# Mutational analysis of a minibinder designed against MraZ

The binder covered a mixed surface on the transcriptional regulator MraZ from Bacteroidota. One part consisted of the target's N-terminal segment and neighboring strands and loops, where polar and nonpolar groups alternate. The other was a helix near the C-terminus, lined with hydrophobic side chains. The binder itself had 83 residues and three helices.

Target sequence: MTTFIGDYPCKADSKGRIMLPSALKKQMAGAVQDRFVVKKDIFEKCLVLFPFDEWERQIKILRSKINPYNREHNKFLREFYKGTAEITLDGNNRMLIPRRLLEWAGILSGDVILAGQDGRILVLDKNTYESAGMKEDDFASLAEKILGGTPNEMNND

Starting binder sequence: SKMMALMEKVLDTVEARLRALDPNDPAVKALMARLRAIRKHVRAGKVSAKNFLVNLEAMMQDLRPVEIRELKERKAKKGGKSS

This is the structural model for those sequences.
Amino acid sequence: MTTFIGDYPCKADSKGRIMLPSALKKQMAGAVQDRFVVKKDIFEKCLVLFPFDEWERQIKILRSKINPYNREHNKFLREFYKGTAEITLDGNNRMLIPRRLLEWAGILSGDVILAGQDGRILVLDKNTYESAGMKEDDFASLAEKILGGTPNEMNND
Amino acid sequence: SKMMALMEKVLDTVEARLRALDPNDPAVKALMARLRAIRKHVRAGKVSAKNFLVNLEAMMQDLRPVEIRELKERKAKKGGKSS
């Protein structure tokens, strides 16, 4: 299973092409390494880039949780797929992201961040990403919550 | 930086929890490798606070089941097996 780590500043050219950083490509574990799916994030105003085998895996999981006779599930599924595009890397490891998706995500300059997020990569405007820095106290509080849900208590030994 | 020091402290906590588990468990080995990779990126300044927390949450989702499994195994051994 591929796990992407790290934030990588990238440049998008006037056509919306971005070179995939070699450090991220080296983290790919699947057999299909030149095909991706890009979509709008459900929660944040950014794009999500899936390796194609991760996309297929996620779709399989999603469909296993969908009741095809439930109207709300079908509405969610329709919104999940909205604006999705398949991308194939070119010979220089560049991906062409449709301009409509870049504009939707607020990626108006050529300065982007590709940020690893488990099995997928976020695509964000660099200035927005850097200006949304987290204060140390907020970080510490959130980290403590994430760590605190564990069975680390004394075990009658 | 101060943020980097905080990230390192969090990773030290996770590492301590991993070291309390069976080092021969393939899941523990994989989690330790992930922790080392995250620490390398933190030291290189290539991880934001937000991205660190996303990776931390993903790591903890995989760690908790291992901890729960070992806790149950220790309980079962303590709870009435042969002397």

Structures and effects on binding all came from computational prediction, and none was measured. Each variant was built on, and compared with, the best design so far.

## 1. Position 55

Mutating N to L at position 55 made predicted binding stronger. In the binder's third helix, N55 had only grazed target F4, I5, G116 and D118, whereas L55 rested against I5. Leucine is about the size of asparagine but lacks its polar amide, which probably made it a better partner for an isoleucine. The mutation was kept.

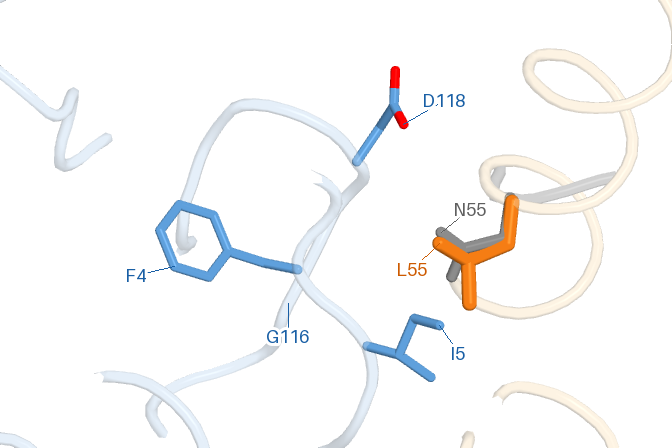
N to L at binder position 55 beside target F4, I5, G116 and D118, with the old side chain in gray, the new one in orange and target residues in blue. Here and below, any dashes link polar atoms that lie close in one sampled model; the description keeps to bonds found in a majority of the models.

## 2. Positions 38 and 47

The modelled interface deteriorated with I to F at position 38 and V to Y at position 47. Binder I38, in the second helix, had lightly touched target I5, and V47, in the following loop, had brushed I5, G6 and D7. Neither aromatic replacement held a steady contact, and binder H41 lost its hydrogen bond to the target's I5 backbone. The rings may have been too bulky here, though their effects could not be separated. Both were discarded.

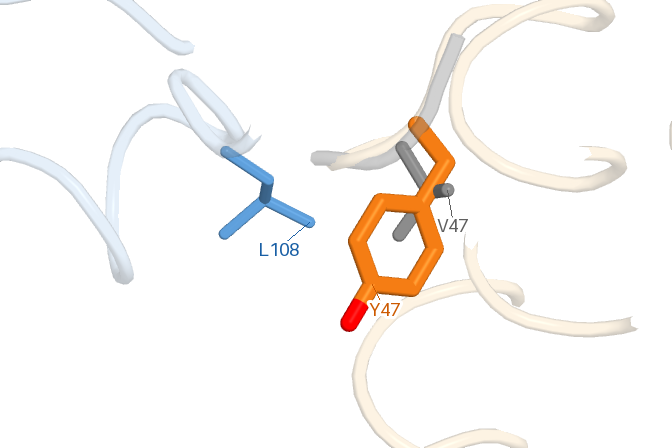
V to Y at binder position 47, with the earlier binder superposed on the variant's pose and target L108 drawn.

## 3. Position 41

H to W at position 41 was computed to be unfavorable. From the second helix, binder H41 had lain against target I5 and G6 while hydrogen bonding to Y8 and the I5 backbone. The tryptophan variant could not be placed reliably on the target. Its larger ring, with only one nitrogen, probably could not reproduce the fit and bonding of histidine, so H41 stayed.

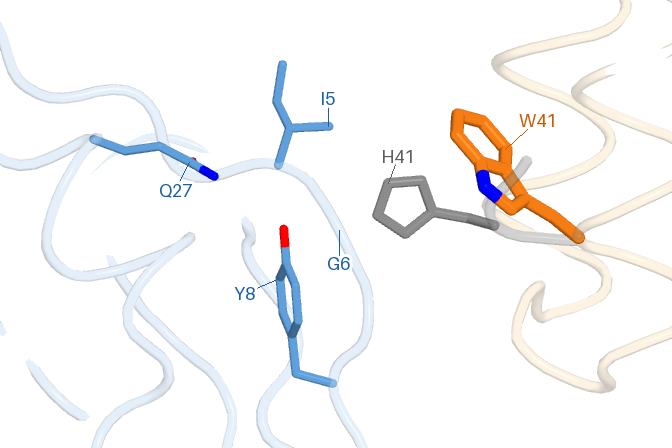
H to W at binder position 41, shown with target I5, G6, Y8 and Q27.

## 4. Positions 37 and 48

Predicted binding was stronger after A to S at position 37 and S to N at position 48. Binder residue 37, in the second helix, barely reached target I5 in either form. In the loop, S48 had hydrogen bonded to target D7 through its backbone, and had both bonded to and leaned against Y129. N48 stayed against Y129 and directed a backbone hydrogen bond to it instead of D7. Binder R34 also came into contact with target T3. These shifts did not show which mutation helped, and both were carried forward.

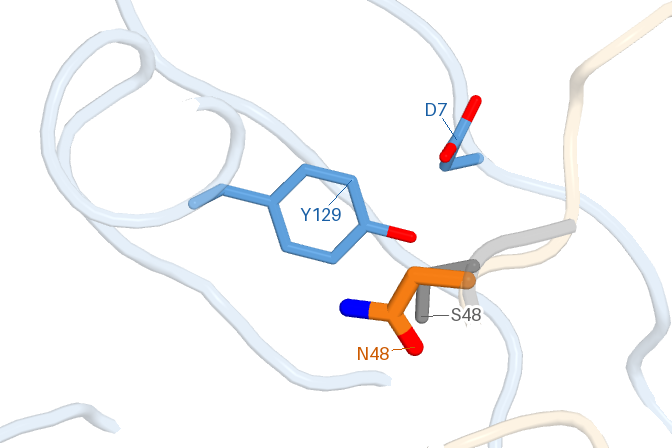
S to N at binder position 48, shown with target D7 and Y129.

## 5. Positions 48 and 53

Combining N to D at position 48 with L to K at position 53 made predicted binding much weaker, and no dependable pose emerged. Binder L53, in the third helix, had nestled among target M134, F139, L142, A143 and I146, where burying a charged lysine would be costly. D48 also put a negative charge at a site beside target Y129 and near the acidic D7. Either could have contributed, and neither was kept.

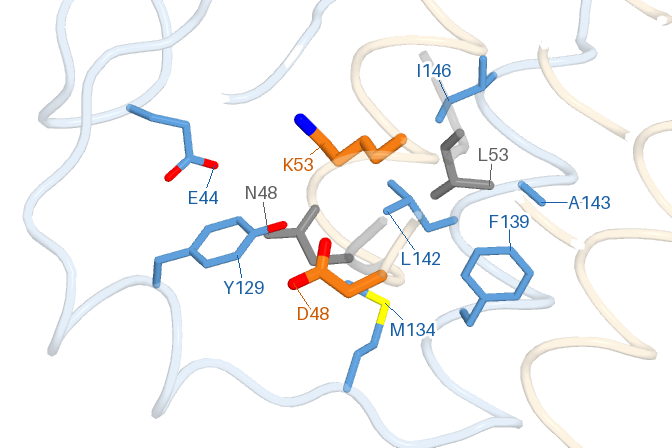
L to K at binder position 53 and N to D at position 48, shown with target E44, Y129, M134, F139, L142, A143 and I146.

## 6. Positions 53 and 56

L to F at position 53, together with L to Q at position 56, was computed to be strongly unfavorable. These binder leucines had shared the hydrophobic face of the target helix, with L56 covering A143, I146 and L147. The variant's placement was too uncertain to assign new contacts. Phenylalanine may have crowded the site, and glutamine may have left a polar amide among nonpolar neighbors. Both leucines were retained.

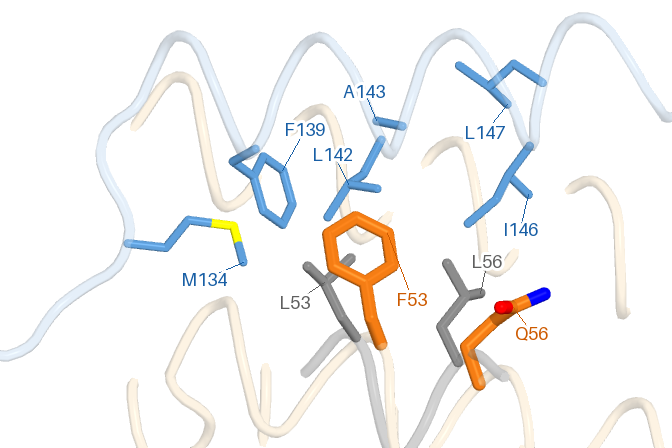
L to F at binder position 53 and L to Q at position 56, shown with target M134, F139, L142, A143, I146 and L147.

## 7. Positions 7 and 51

With M to Q at position 7 and N to S at position 51, the modelled interface improved greatly. In the binder's first helix, Q7 lay against target F139 as methionine had. At the start of the third helix, N51 had been hydrogen bonding to target Q117, whereas S51 bonded to D7. Binder N48 lost its backbone bond to target Y129. A short hydroxyl side chain may suit the approach to the D7 carboxylate, but neither mutation was tested alone. This variant became the best design so far.

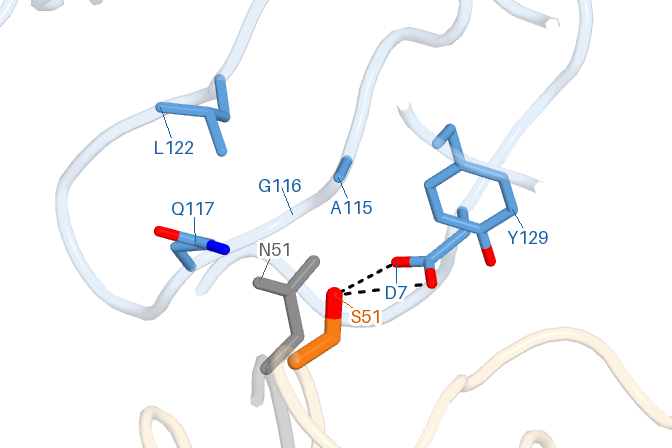
N to S at binder position 51, shown with target D7, A115, G116, Q117, L122 and Y129.

## 8. Positions 14 and 64

V to A at position 14 and R to Y at position 64 left predicted binding about the same. Binder residue 14, in the first helix, only skimmed target L147 before and after. Farther along the third helix, R64 had hydrogen bonded to the target's I146 backbone, whereas Y64 rested on P151. Binder V10 gained contact with target A143, while binder K50 lost a salt bridge to target E44. Gains and losses may have cancelled, and the pair was not adopted.

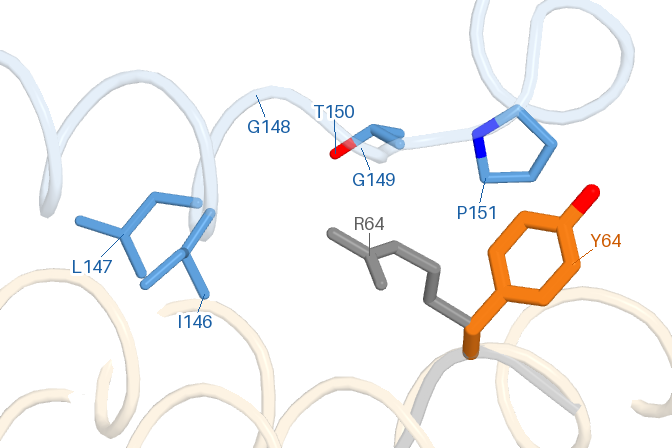
R to Y at binder position 64, shown with target residues I146 through P151.

## 9. Positions 34 and 55

The modelled interface deteriorated sharply with R to K at position 34 and L to F at position 55. In the second helix, binder K34 kept arginine's contact with target T3 and added a hydrogen bond to it. Binder L55 had by now bridged target I5, Q117 and D118, but F55 lay against T3 and I5 instead. Losing the link to Q117 and D118 might have outweighed the new bond, although the mutations were not separated. Both were dropped.

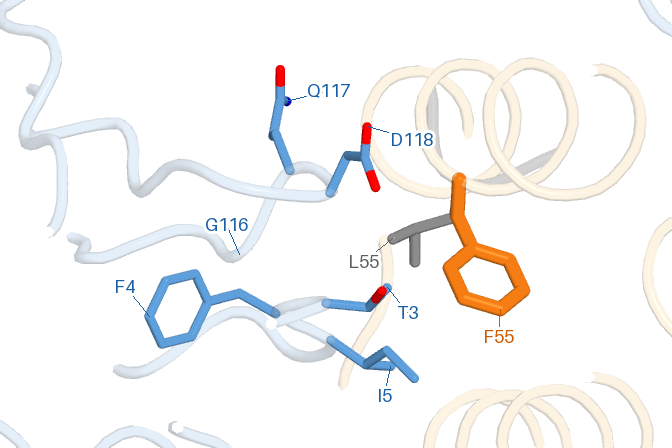
L to F at binder position 55, shown with target T3, F4, I5, G116, Q117 and D118.

## 10. Positions 49 and 64

Predicted binding was far weaker with A to K at position 49 and R to F at position 64, and the complex could not be modelled with confidence. Binder A49, at the head of the third helix, had sat against target M134, where a long, charged side chain might not fit. F64 could not supply arginine's hydrogen bond to the target's I146 backbone. The earlier tyrosine variant had tolerated that loss, making K49 the likelier, though unproven, cause. Neither mutation was kept.

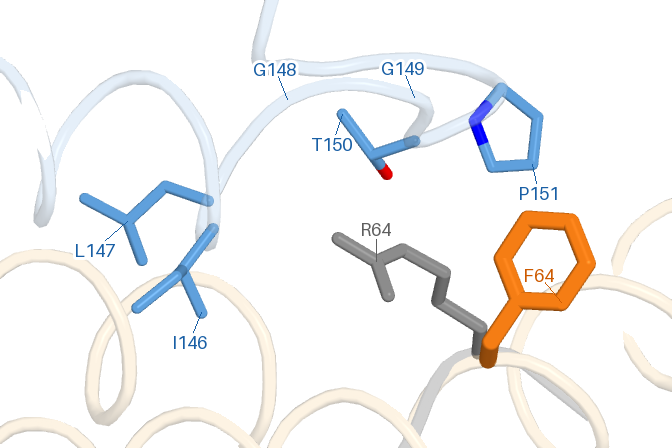
R to F at binder position 64, with the variant superposed on the earlier design's pose and target residues I146 through P151 drawn.

## 11. Positions 37 and 64

S to A at position 37 and R to E at position 64 were computed to be roughly neutral. Binder residue 37 remained in faint contact with target I5, and E64 merely brushed target I146, without the backbone hydrogen bond. Tolerance of a charge reversal suggested that position 64 contributed little. The best design so far was unchanged.

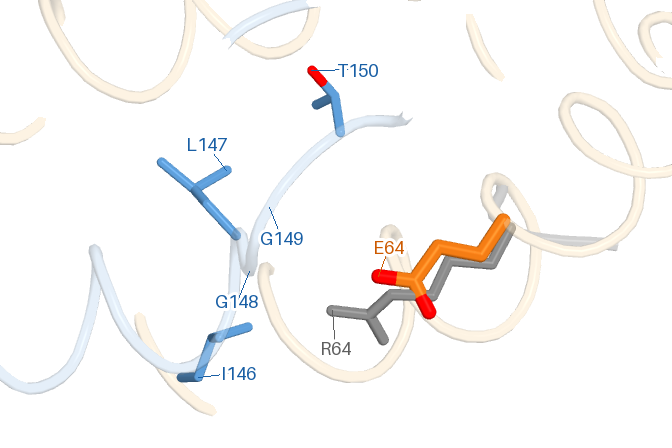
R to E at binder position 64, shown with target residues I146 through T150.

## 12. Positions 55 and 64

L to A at position 55, paired with R to Q at position 64, made predicted binding weaker. Binder A55 scarcely reached target I5 and left Q117 and D118, although binder V47 gained contact with I5. Q64 only grazed target I146, much as glutamate had. The loss therefore probably came from removing leucine's nonpolar bulk. The variant was set aside.

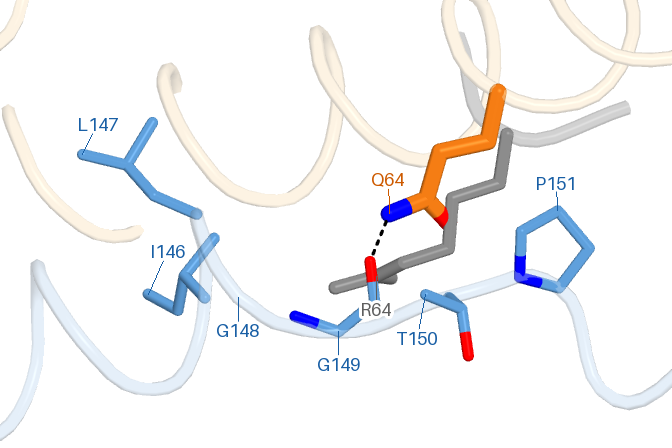
R to Q at binder position 64, shown with target residues I146 through P151.

## 13. Positions 7 and 56

Q to S at position 7 and L to W at position 56 were computed to be highly unfavorable. Binder S7 barely reached target F139, and W56 kept leucine's contact with target I146 but not A143. The binder's first helix also changed partners: L6 moved from target E136 to A140 and A143, K9 met L147, V10 left F139, and R17 lost its bond to the L147 backbone. A bulky tryptophan, a shortened residue 7, or both may have displaced this helix. Neither was retained.

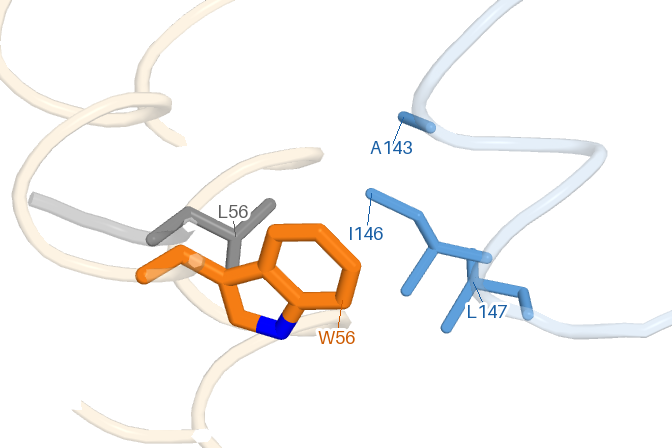
L to W at binder position 56, shown with target A143, I146 and L147.

## 14. Positions 17 and 47

After R to E at position 17 and V to A at position 47, the modelled interface deteriorated markedly. Binder R17, in the first helix, had hydrogen bonded to the backbone of target L147, while E17 made no lasting contact. Glutamate cannot donate to a backbone carbonyl, and its charge is poorly suited to the C-terminal end of a helix. Binder A47 kept only a slight touch on target D7. Binder N48 gained contact and a hydrogen bond with D7, but R34 left target T3. The lost arginine bond was a plausible cause, though not isolated, and both mutations were discarded.

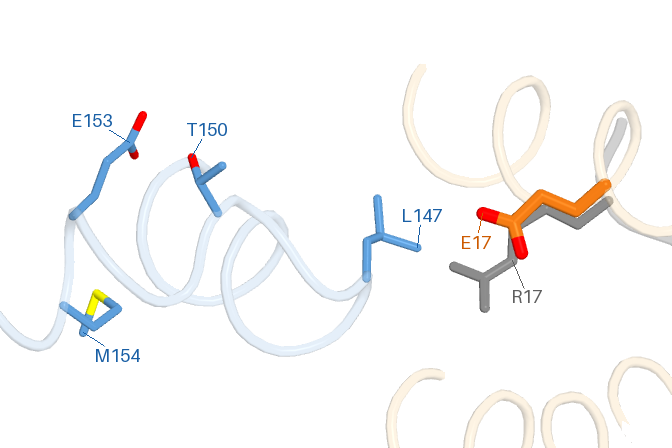
R to E at binder position 17, shown with target L147, T150, E153 and M154.

## 15. Position 51

S to K at position 51 alone made predicted binding much weaker. The hydrogen bond to target D7 disappeared, and K51 found no stable partner despite being opposite in charge to aspartate. Binder R34, V54 and A58 also lost contact with target T3, Q117 and D118, respectively. Lysine was probably too long for this site and disturbed the surrounding interface. Serine stayed.

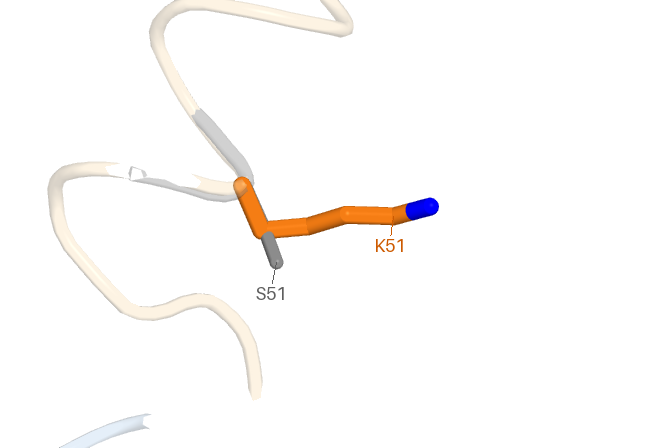
S to K at binder position 51, with the earlier binder superposed on the variant's pose and no target residue near enough to draw.

## 16. Position 64

R to L at position 64 left the modelled interface essentially unchanged in quality. Binder L64 gave up the hydrogen bond to the target's I146 backbone and only skimmed G149 and T150. As a single mutation, it indicated that this bond was dispensable in the model. It was not adopted.

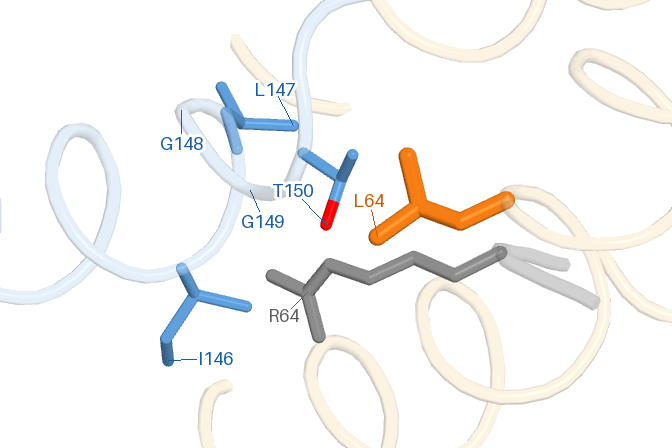
R to L at binder position 64, shown with target residues I146 through T150.

## The resulting design and what the predictions favor

The best design overall was variant 7, which carried M to Q at position 7, A to S at 37, S to N at 48, N to S at 51 and N to L at 55. Its interface was modelled with confidence, and its predicted binding was far stronger than that of the starting design.

Final binder sequence: SKMMALQEKVLDTVEARLRALDPNDPAVKALMARLRSIRKHVRAGKVNAKSFLVLLEAMMQDLRPVEIRELKERKAKKGGKSS

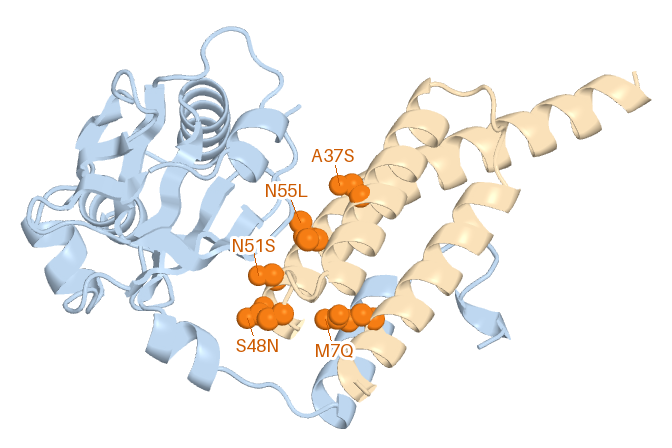
The final complex, with the target in pale blue, the binder in pale orange and the side chains that differ from the start as orange spheres.

On the target's hydrophobic face, from M134 and F139 to I146 and L147, the predictions favored leucines at binder positions 53 and 56 and a small alanine at 49. Binder M3, L6, Q7, V10, F52 and M60 completed the cover, and R17 bonded to the target backbone at the helix end. Variants with charged, polar or aromatic replacements at 49, 53 or 56, or an acid at 17, all fared much worse, although each carried a second mutation.

At the target's N-terminal segment, the predictions favored histidine at binder position 41 for the I5 backbone and Y8, a short serine at 51 for D7, and leucine at 55 between I5, Q117 and D118. Binder position 64 accepted varied side chains, and its hydrogen bond was optional. The clearest things to avoid were oversized replacements at closely fitted polar sites, namely tryptophan at 41 and lysine at 51, each of which weakened predicted binding on its own.